# Minibinder variants against a DUF1829 protein

The target was a DUF1829 domain-containing protein from Bacillaceae.

Target sequence: MQIINELKNAYSNWINEQLQFRDLNGAIEITTPFLDRNNDRIQLYVIQDETGLKITDDGITLNELQMSGIDVFDSPRRIELLNFILNGYGVKSNKEELFVNATKSNFPQKKHSLIQAVMSVNDMFMTSRETVTGIFLEDVKEFLDSKDVRFTPNVSFSGKSGLVHHFDFVIPKFKDAPERVLKTFNNPSKEKTEAMLFAWADTKMTRDENSVLYAFLNDTDRKINDSILNALQEYSVKPVLWSEREKYAKELAA

Starting binder sequence: VSEAAQLTYLIIFVFKLSGERMSKAQLRLIQHVKLRVREYVNDPENDERDREILREVLEVVDEYEEGKISNKEAIKRLEELFEKLLS

Computed backbone of the complex, before any changes:
């Protein structure tokens, strides 16, 4: 009996600390501890209308898949798979938007159903597209391990804005070496780059002034667009082309 | 650098990343920062001069969202307010 209550309380306290509700000018934003395909915390929005509550992802899930090169609407098979997933959780769609209608009394169950649907859409389409995305993060981890780099993986920081941002690795400050924060990009895009630049600007305000962000870019199968490299340089983020990773081994191991 | 200046810088950062039209994601980022600005403005323990400057920051963003000013004009006015916060 006592251990059961301890486990229940530990989980309840943890989930309560991880959920963040914010009033966002006519909507409630919920930041959850659940991760999307980019290892970012899933954010949902609650809108109250004449008929009750609407819980929505505001189109982020499908839009980010499209920006990653996965256009769900480009084939009947993909649309069928999407509908299969959504129907299984009782989730509705309108264009890119995934949502549920809820009441105050069933809000917890409906929110959880929407989270499960978002995670399932990410898992199904990400896996069916390619396995290489997950492998690149592991390739970077193996590189760091092979160079005896001391790092903490899967780190989230709260930014000045109150938004929570995820980074793939953090290498602690040591002697003259600054804190080094790492983000990996298997399929870099303009939109992903811009999102990361804001995340860093927001996060850096709460970090040591000498903290540095490295963007590892997978150039194995393609040349990285110069516009991406120029944006990183303009905002003082160090681009690390995967093909040139050895140049950075010493400074990352420091 | 003060919290008021940091919040204004983040707003400017979003405007500079966007083209003439903000994406849906960029608009959400703006709303998050605006919430923090309103909290600052509504806290009487914060410096009154900075609170007043941040009220003007909110006005600039509102005018942009209403289509009354361009992205370039918004940046110009926000940078002027940012400079006041640094002085």
């Amino acid at each position: 009996m006592q251990i059961i209550n301890e486990l229940k309380n530990a989980y309840s306290n943890w989930i309560n600390e991880q959920l963040q509700f914010r009033d966002l000018n006519g909507a409630i934003e919920i930041t959850t501890p659940f991760l999307d395909r980019n290892n970012d915390r899933i954010q949902l929005y609650v809108i109250q209308d004449e008929t009750g509550l609407k819980i929505t992802d505001d189109g982020i899930t499908l839009n980010e898949l499209q920006m990653s090169g996965i256009d769900v609407f480009d084939s009947p098979r993909r649309i069928e798979l999407l509908n299969f997933i959504l129907n299984g959780y009782g989730v509705k769609s309108n264009k890119e938007e995934l949502f549920v209608n809820a009441t105050k009394s069933n809000f917890p169950q409906k929110k959880h159903s929407l989270i499960q649907a978002v995670m399932s859409v990410n898992d199904m389409f990400m896996t069916s597209r390619e396995t290489v995305t997950g492998i690149f993060l592991e390739d970077v981890k193996e590189f760091l391990d092979s160079k005896d780099v001391r790092f903490t993986p899967n780190v989230s920081f709260s930014g000045k804005s109150g938004l929570v941002h995820h980074f793939d690795f953090v290498i602690p400050k040591f002697k003259d070496a600054p804190e080094r924060v790492l983000k990996t990009f298997n399929n870099p895009s303009k939109e992903k780059t811009e999102a990361m630049l804001f995340a860093w600007a927001d996060t850096k305000m709460t970090r040591d002034e000498n903290s540095v962000l490295y963007a590892f870019l997978n150039d194995t199968d393609r040349k990285i667009n110069d516009s991406i490299l120029n944006a990183l340089q303009e905002y003082s983020v160090k681009p690390v082309l995967w093909s040139e990773r050895e140049k950075y081994a010493k400074e990352l191991a420091a | 650098v003060s919290e008021a200046a940091q919040l204004t810088y983040l707003i400017i950062f979003v405007f500079k990343l966007s083209g003439e039209r903000m994406s849906k994601a960029q608009l959400r980022l703006i709303q998050h920062v605006k919430l923090r600005v309103r909290e600052y403005v509504n806290d009487p323990e914060n410096d009154e001069r900075d609170r007043e400057i941040l009220r003007e920051v909110l006005e600039v963003v509102d005018e942009y969202e209403e289509g009354k000013i361009s992205n370039k004009e918004a940046i110009k006015r926000l940078e002027e307010l940012f400079e006041k916060l640094l002085s």

All target–binder structures were modeled, and every binding outcome is a prediction from those models, not a measurement.

## 1. Arg28His + Val33His

Arg28His + Val33His ranked far worse than the starting binder, which served as the first template. Both positions lay in binder helix 2, where Arg28 had rested against target Ile60 and Val33 had grazed target Ser161 and Phe198. The variant could not be placed reliably on the target, and neither histidine could be blamed individually. The template was kept.

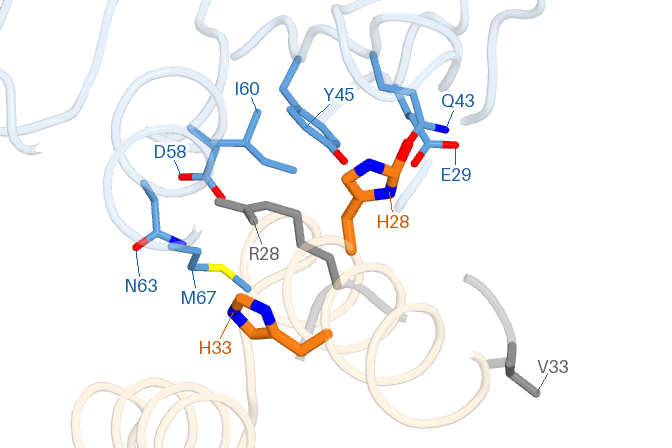
Arg28His + Val33His near target Tyr45, Asp58 and Ile60, with old side chains in gray, new ones in orange and target residues in blue. These views use one predicted model apiece and draw its polar contacts as dashes; some don't hold up in repeat predictions, and the text doesn't count them.

## 2. Leu17Tyr + Arg36Tyr

Leu17Tyr + Arg36Tyr was predicted to impair binding severely. In the template, Leu17 of helix 1 met target Tyr235, and Arg36 of helix 2 lay against target loop residue Ser161. A bulky ring may have fitted poorly at either site, but no dependable binding mode emerged to show this. Both edits were dropped.

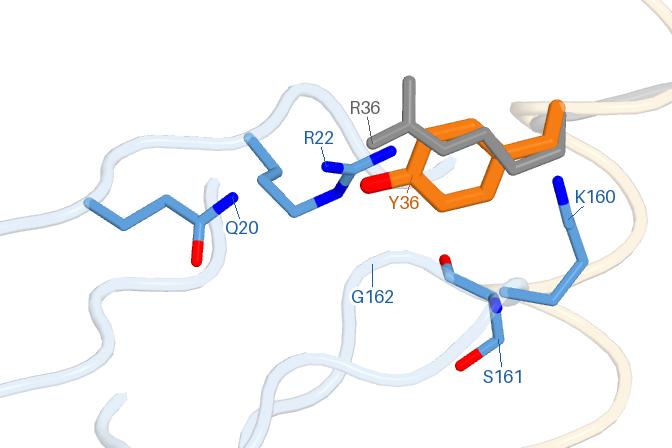
Arg36Tyr overlaid on the template's pose, near target Lys160, Ser161 and Gly162.

## 3. Val33Leu

With Val33Leu, the binder was predicted to bind more tightly. Valine had only brushed target Ser161 and Phe198, whereas leucine settled against the Phe198 ring, probably because its longer nonpolar side chain bridged the gap from helix 2. The binder also shifted, bringing its Leu10 against target Ser161, Leu17 against target Phe198 and Arg28 against target Ala27. This design became the template.

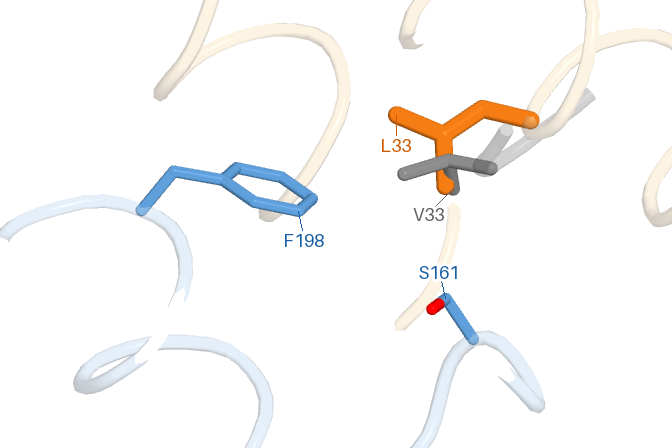
Val33Leu beside target Ser161 and Phe198.

## 4. Leu10Lys + Arg28Gly

Leu10Lys + Arg28Gly was predicted to destabilize the complex greatly, and its placement was uncertain. Leu10 of binder helix 1 had nestled among target Ser161, Phe198, Ala201, Asp202 and Met205. Binder Arg28 had touched target Ala27 and Tyr45 and formed a salt bridge with Asp58. Burying a lysine charge, losing that bridge or loosening helix 2 with glycine could each have contributed. Neither edit was kept.

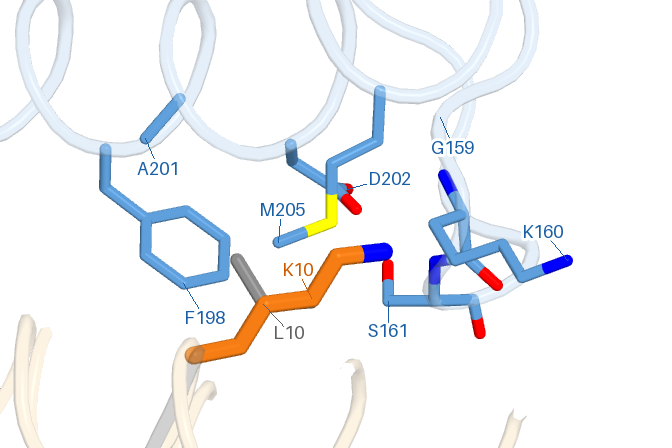
Leu10Lys overlaid on the template's pose, among target Ser161, Phe198, Ala201, Asp202 and Met205.

## 5. Val14Glu + Ser23Ala

Val14Glu + Ser23Ala ranked far worse and was discarded. Val14 of binder helix 1 had leaned on target Phe198, while Ser23, in a binder loop, had only skimmed target Glu191. A carboxylate against the hydrophobic ring seemed the likelier problem, although the edits were not separated and the model gave no trustworthy new contacts.

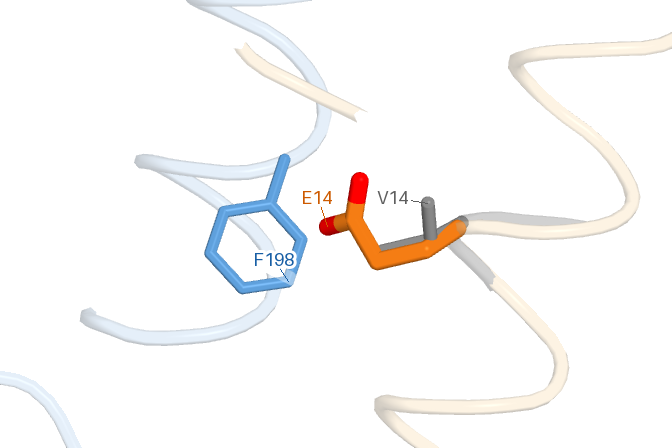
Val14Glu overlaid on the template's pose, next to target Phe198.

## 6. His32Lys

The His32Lys design was predicted to bind more weakly. From binder helix 2, histidine had contacted target Leu24 and Leu163 and hydrogen-bonded to the Ser161 backbone. Lysine kept only Leu163 of these, adding a salt bridge to target Asp40. The binder moved, and its Arg28 left target Ala27 and Tyr45. The new charge pair apparently did not make up for the ring's fit and hydrogen bond, so His32 stayed.

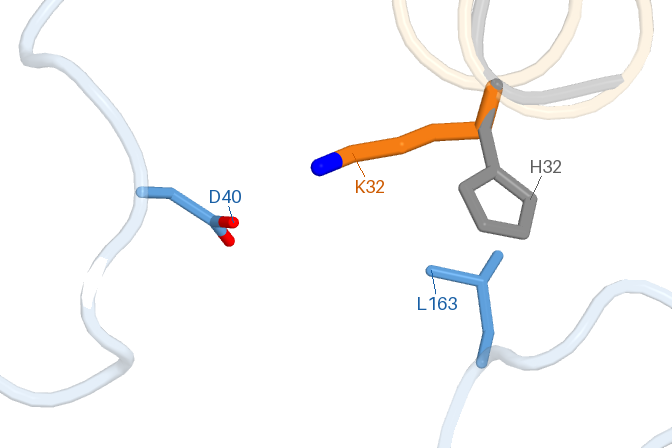
His32Lys with target Asp40 and Leu163, the old binder superposed on the new pose.

## 7. Phe13Ala

Phe13Ala was predicted to impair binding. The phenylalanine had reached from binder helix 1 into a patch formed by target Leu197, Phe198, Ala201 and Tyr235. Alanine retained only a faint contact with Phe198, which suggested that the cost came from uncovering this hydrophobic surface. The template was unchanged.

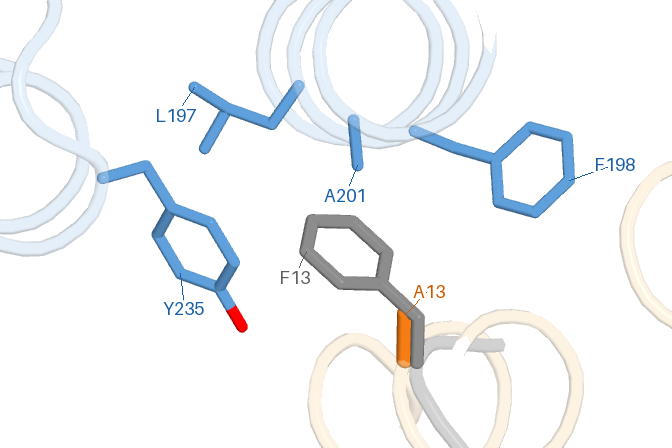
Phe13Ala facing target Leu197, Phe198, Ala201 and Tyr235.

## 8. Leu29Tyr

Leu29Tyr was predicted to stabilize the complex. Both side chains at this helix 2 position lay against target Phe198, but the binder repositioned. Its Leu7 and Leu10 gained contact with target Lys160, and its Lys24 with target Tyr45. Meanwhile, binder Gln6 lost its packing against Lys160, and Leu10 drew away from target Ser161 and Phe198. The larger aromatic surface may have suited Phe198, though the rearrangement could also explain the gain. Tyr29 joined Leu33 in the template.

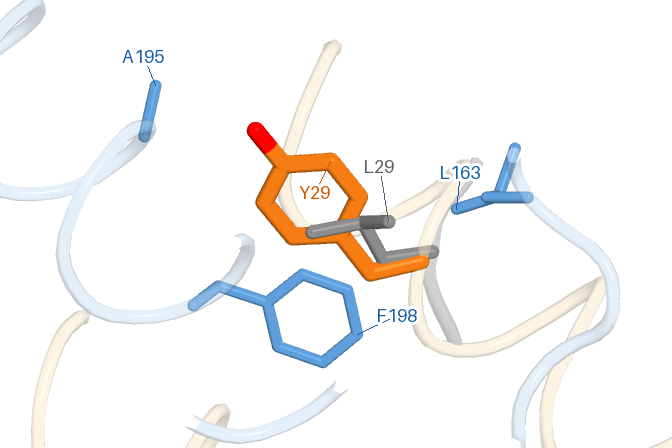
Leu29Tyr with target Leu163, Ala195 and Phe198, the old binder superposed on the new pose.

## 9. Val1Met + Gln31Arg

Val1Met + Gln31Arg was predicted to improve binding. At the binder's N-terminus, valine had made no lasting contact, whereas methionine reached target Met205. In helix 2, glutamine had hardly met target Arg22 and Gln43, whereas arginine formed a salt bridge with target Asp40. Binder Arg36 lost a hydrogen bond to the target Ser161 backbone. The added nonpolar contact, the charge pair or both may have helped, and the two edits entered the template together.

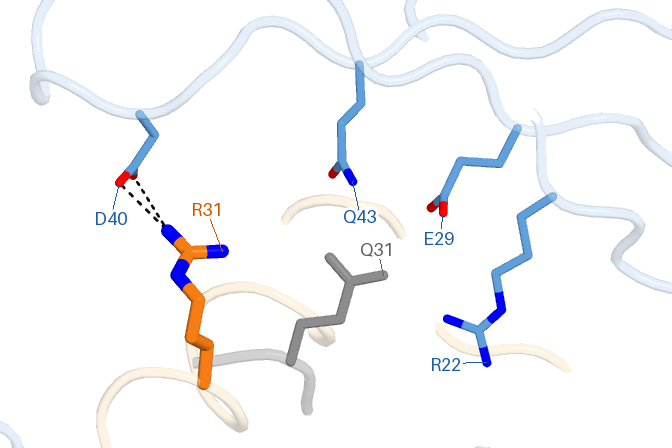
Gln31Arg near target Arg22, Glu29, Asp40 and Gln43.

## 10. Leu10His + Phe13Pro

Leu10His + Phe13Pro ranked far worse, with no credible bound arrangement. Binder Leu10 had contacted target Lys160, Ala201, Asp202 and Met205, and binder Phe13 had covered the neighboring hydrophobic patch. Histidine added polarity to this face of helix 1, while proline, which cannot donate a backbone hydrogen bond, may have distorted the helix. Their separate effects were unknown, and neither was adopted.

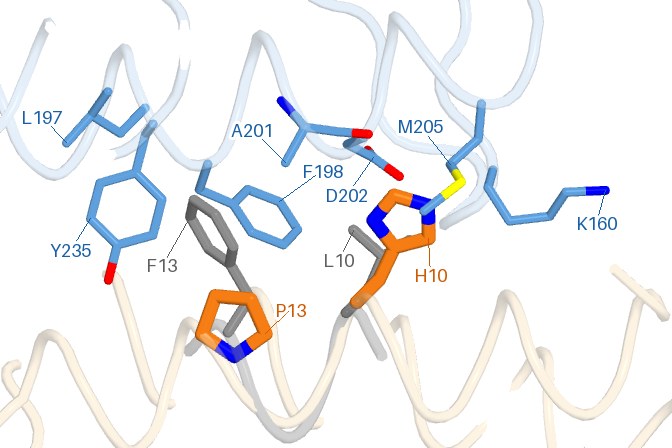
Leu10His + Phe13Pro overlaid on the template's pose, near target Lys160, Phe198, Ala201, Met205 and Tyr235.

## 11. Phe13His

The Phe13His design was predicted to bind far more weakly and was set aside. Phenylalanine had fitted against target Leu197, Phe198, Ala201 and Tyr235, but with histidine the binder's position became uncertain. An aromatic ring alone seemed insufficient, probably because this largely nonpolar patch offered little to replace the water around histidine's nitrogens.

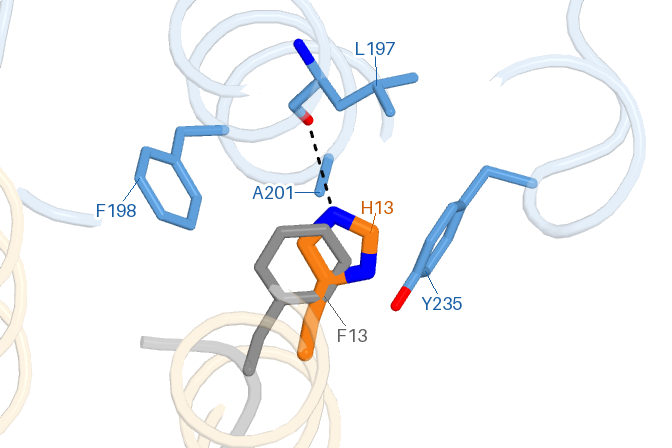
Phe13His beside target Leu197, Phe198, Ala201 and Tyr235.

## 12. Arg28Thr

Arg28Thr was predicted to destabilize the complex. In this template, Arg28 ran along target Asn38 and Asp40 and formed salt bridges with Asp40 and Glu64. The short, neutral threonine made only glancing contact with target Ile60. As the binder shifted, its Tyr29 gained target Met67 and its Leu17 lost target Glu194. Loss of charge pairing with the acidic surface was a plausible cause, and Arg28 was retained.

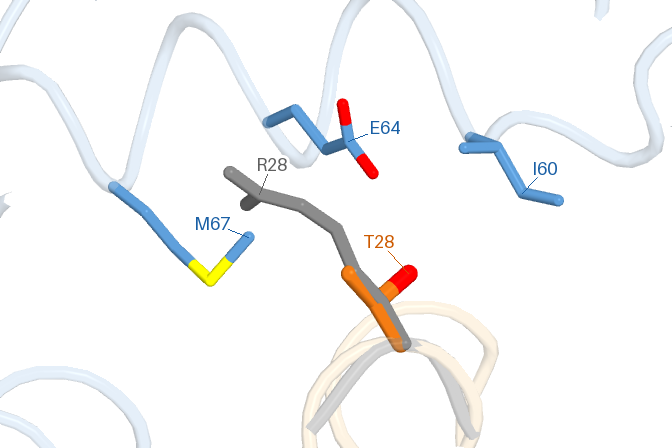
Arg28Thr with target Ile60, Glu64 and Met67, the old binder superposed on the new pose.

## 13. Arg36Tyr

Arg36Tyr alone was predicted to impair binding severely. Arginine had touched target Ser161 and hydrogen-bonded to the Lys160 backbone; tyrosine lay against Ser161 and Gly162 without that bond. Binder Gln6, Gln26 and Arg28 also lost polar links to target Lys160, Glu194 and Glu64, respectively. These losses seemed to outweigh new links from binder Lys24 to target Asp36 and the Arg41 backbone. The edit, which may also have contributed to the outcome of design 2, was rejected.

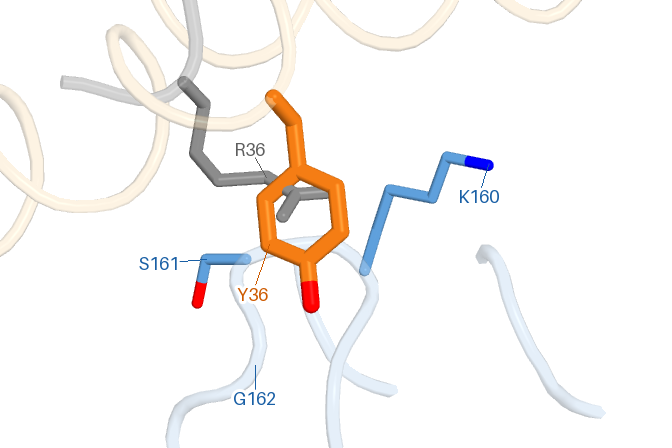
Arg36Tyr beside target Lys160, Ser161 and Gly162.

## 14. Phe13Leu

Phe13Leu ranked about the same as the template. Leucine held on to target Phe198 and Tyr235 but no longer reached Leu197 or Ala201. Binder Arg36 regained its hydrogen bond to the target Ser161 backbone, while binder Gln26 lost one to target Glu194. Alongside alanine and histidine, this suggested that position 13 needed hydrophobic bulk more than aromaticity. The template kept Phe13.

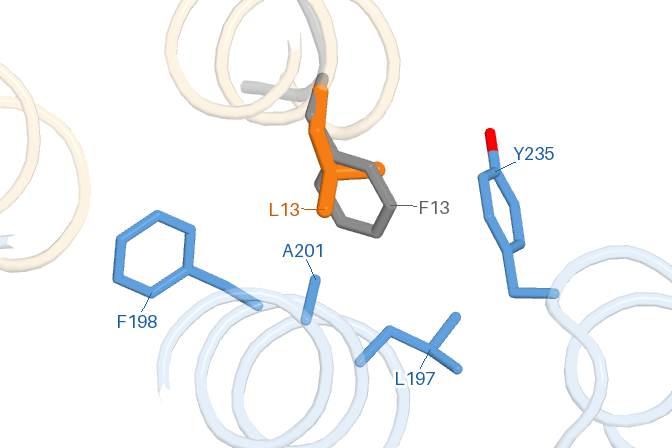
Phe13Leu facing target Leu197, Phe198, Ala201 and Tyr235.

## What the predictions favored

Design 9 was the best overall. It carried Val1Met + Leu29Tyr + Gln31Arg + Val33Leu, ranked far better than the starting binder and had a confidently modeled interface.

Final binder sequence: MSEAAQLTYLIIFVFKLSGERMSKAQLRYIRHLKLRVREYVNDPENDERDREILREVLEVVDEYEEGKISNKEAIKRLEELFEKLLS

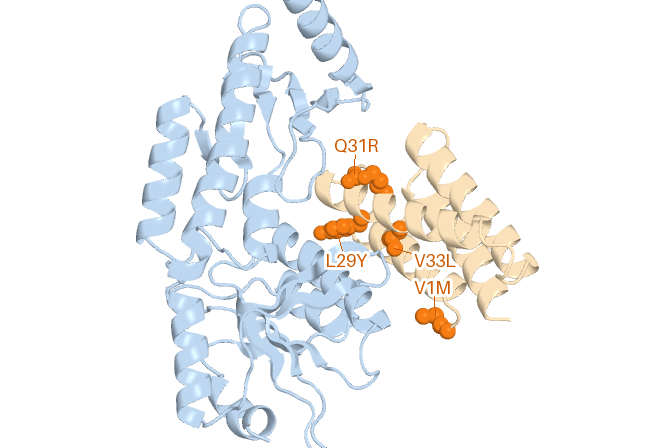
The whole final complex, with the target in pale blue, the binder in pale orange and side chains that differ from the start as orange spheres.

The predictions favored a hydrophobic binder face over target Phe198 and its neighbors Leu197, Ala201, Met205 and Tyr235. Binder helix 1 supplied Leu10, Val14, Leu17 and a large nonpolar residue at position 13, either phenylalanine or leucine. From helix 2, the larger Tyr29 and Leu33 were preferred against target Phe198.

Around this core, the models favored specific polar contacts: binder Arg28 with target Asp40 and Glu64, and binder Arg36 with the target Lys160 backbone. Histidine at binder position 32 was preferred to lysine beside target Leu163. Binder Met1 and Arg31, reaching target Met205 and Asp40, were favored as a pair.

The single edits to avoid were a small or polar residue at binder position 13, threonine at 28, lysine at 32 and tyrosine at 36. Charged or polar residues at 10, 14 and 33, proline at 13, tyrosine at 17 and glycine or histidine at 28 also looked unfavorable, although each was tried only alongside another edit.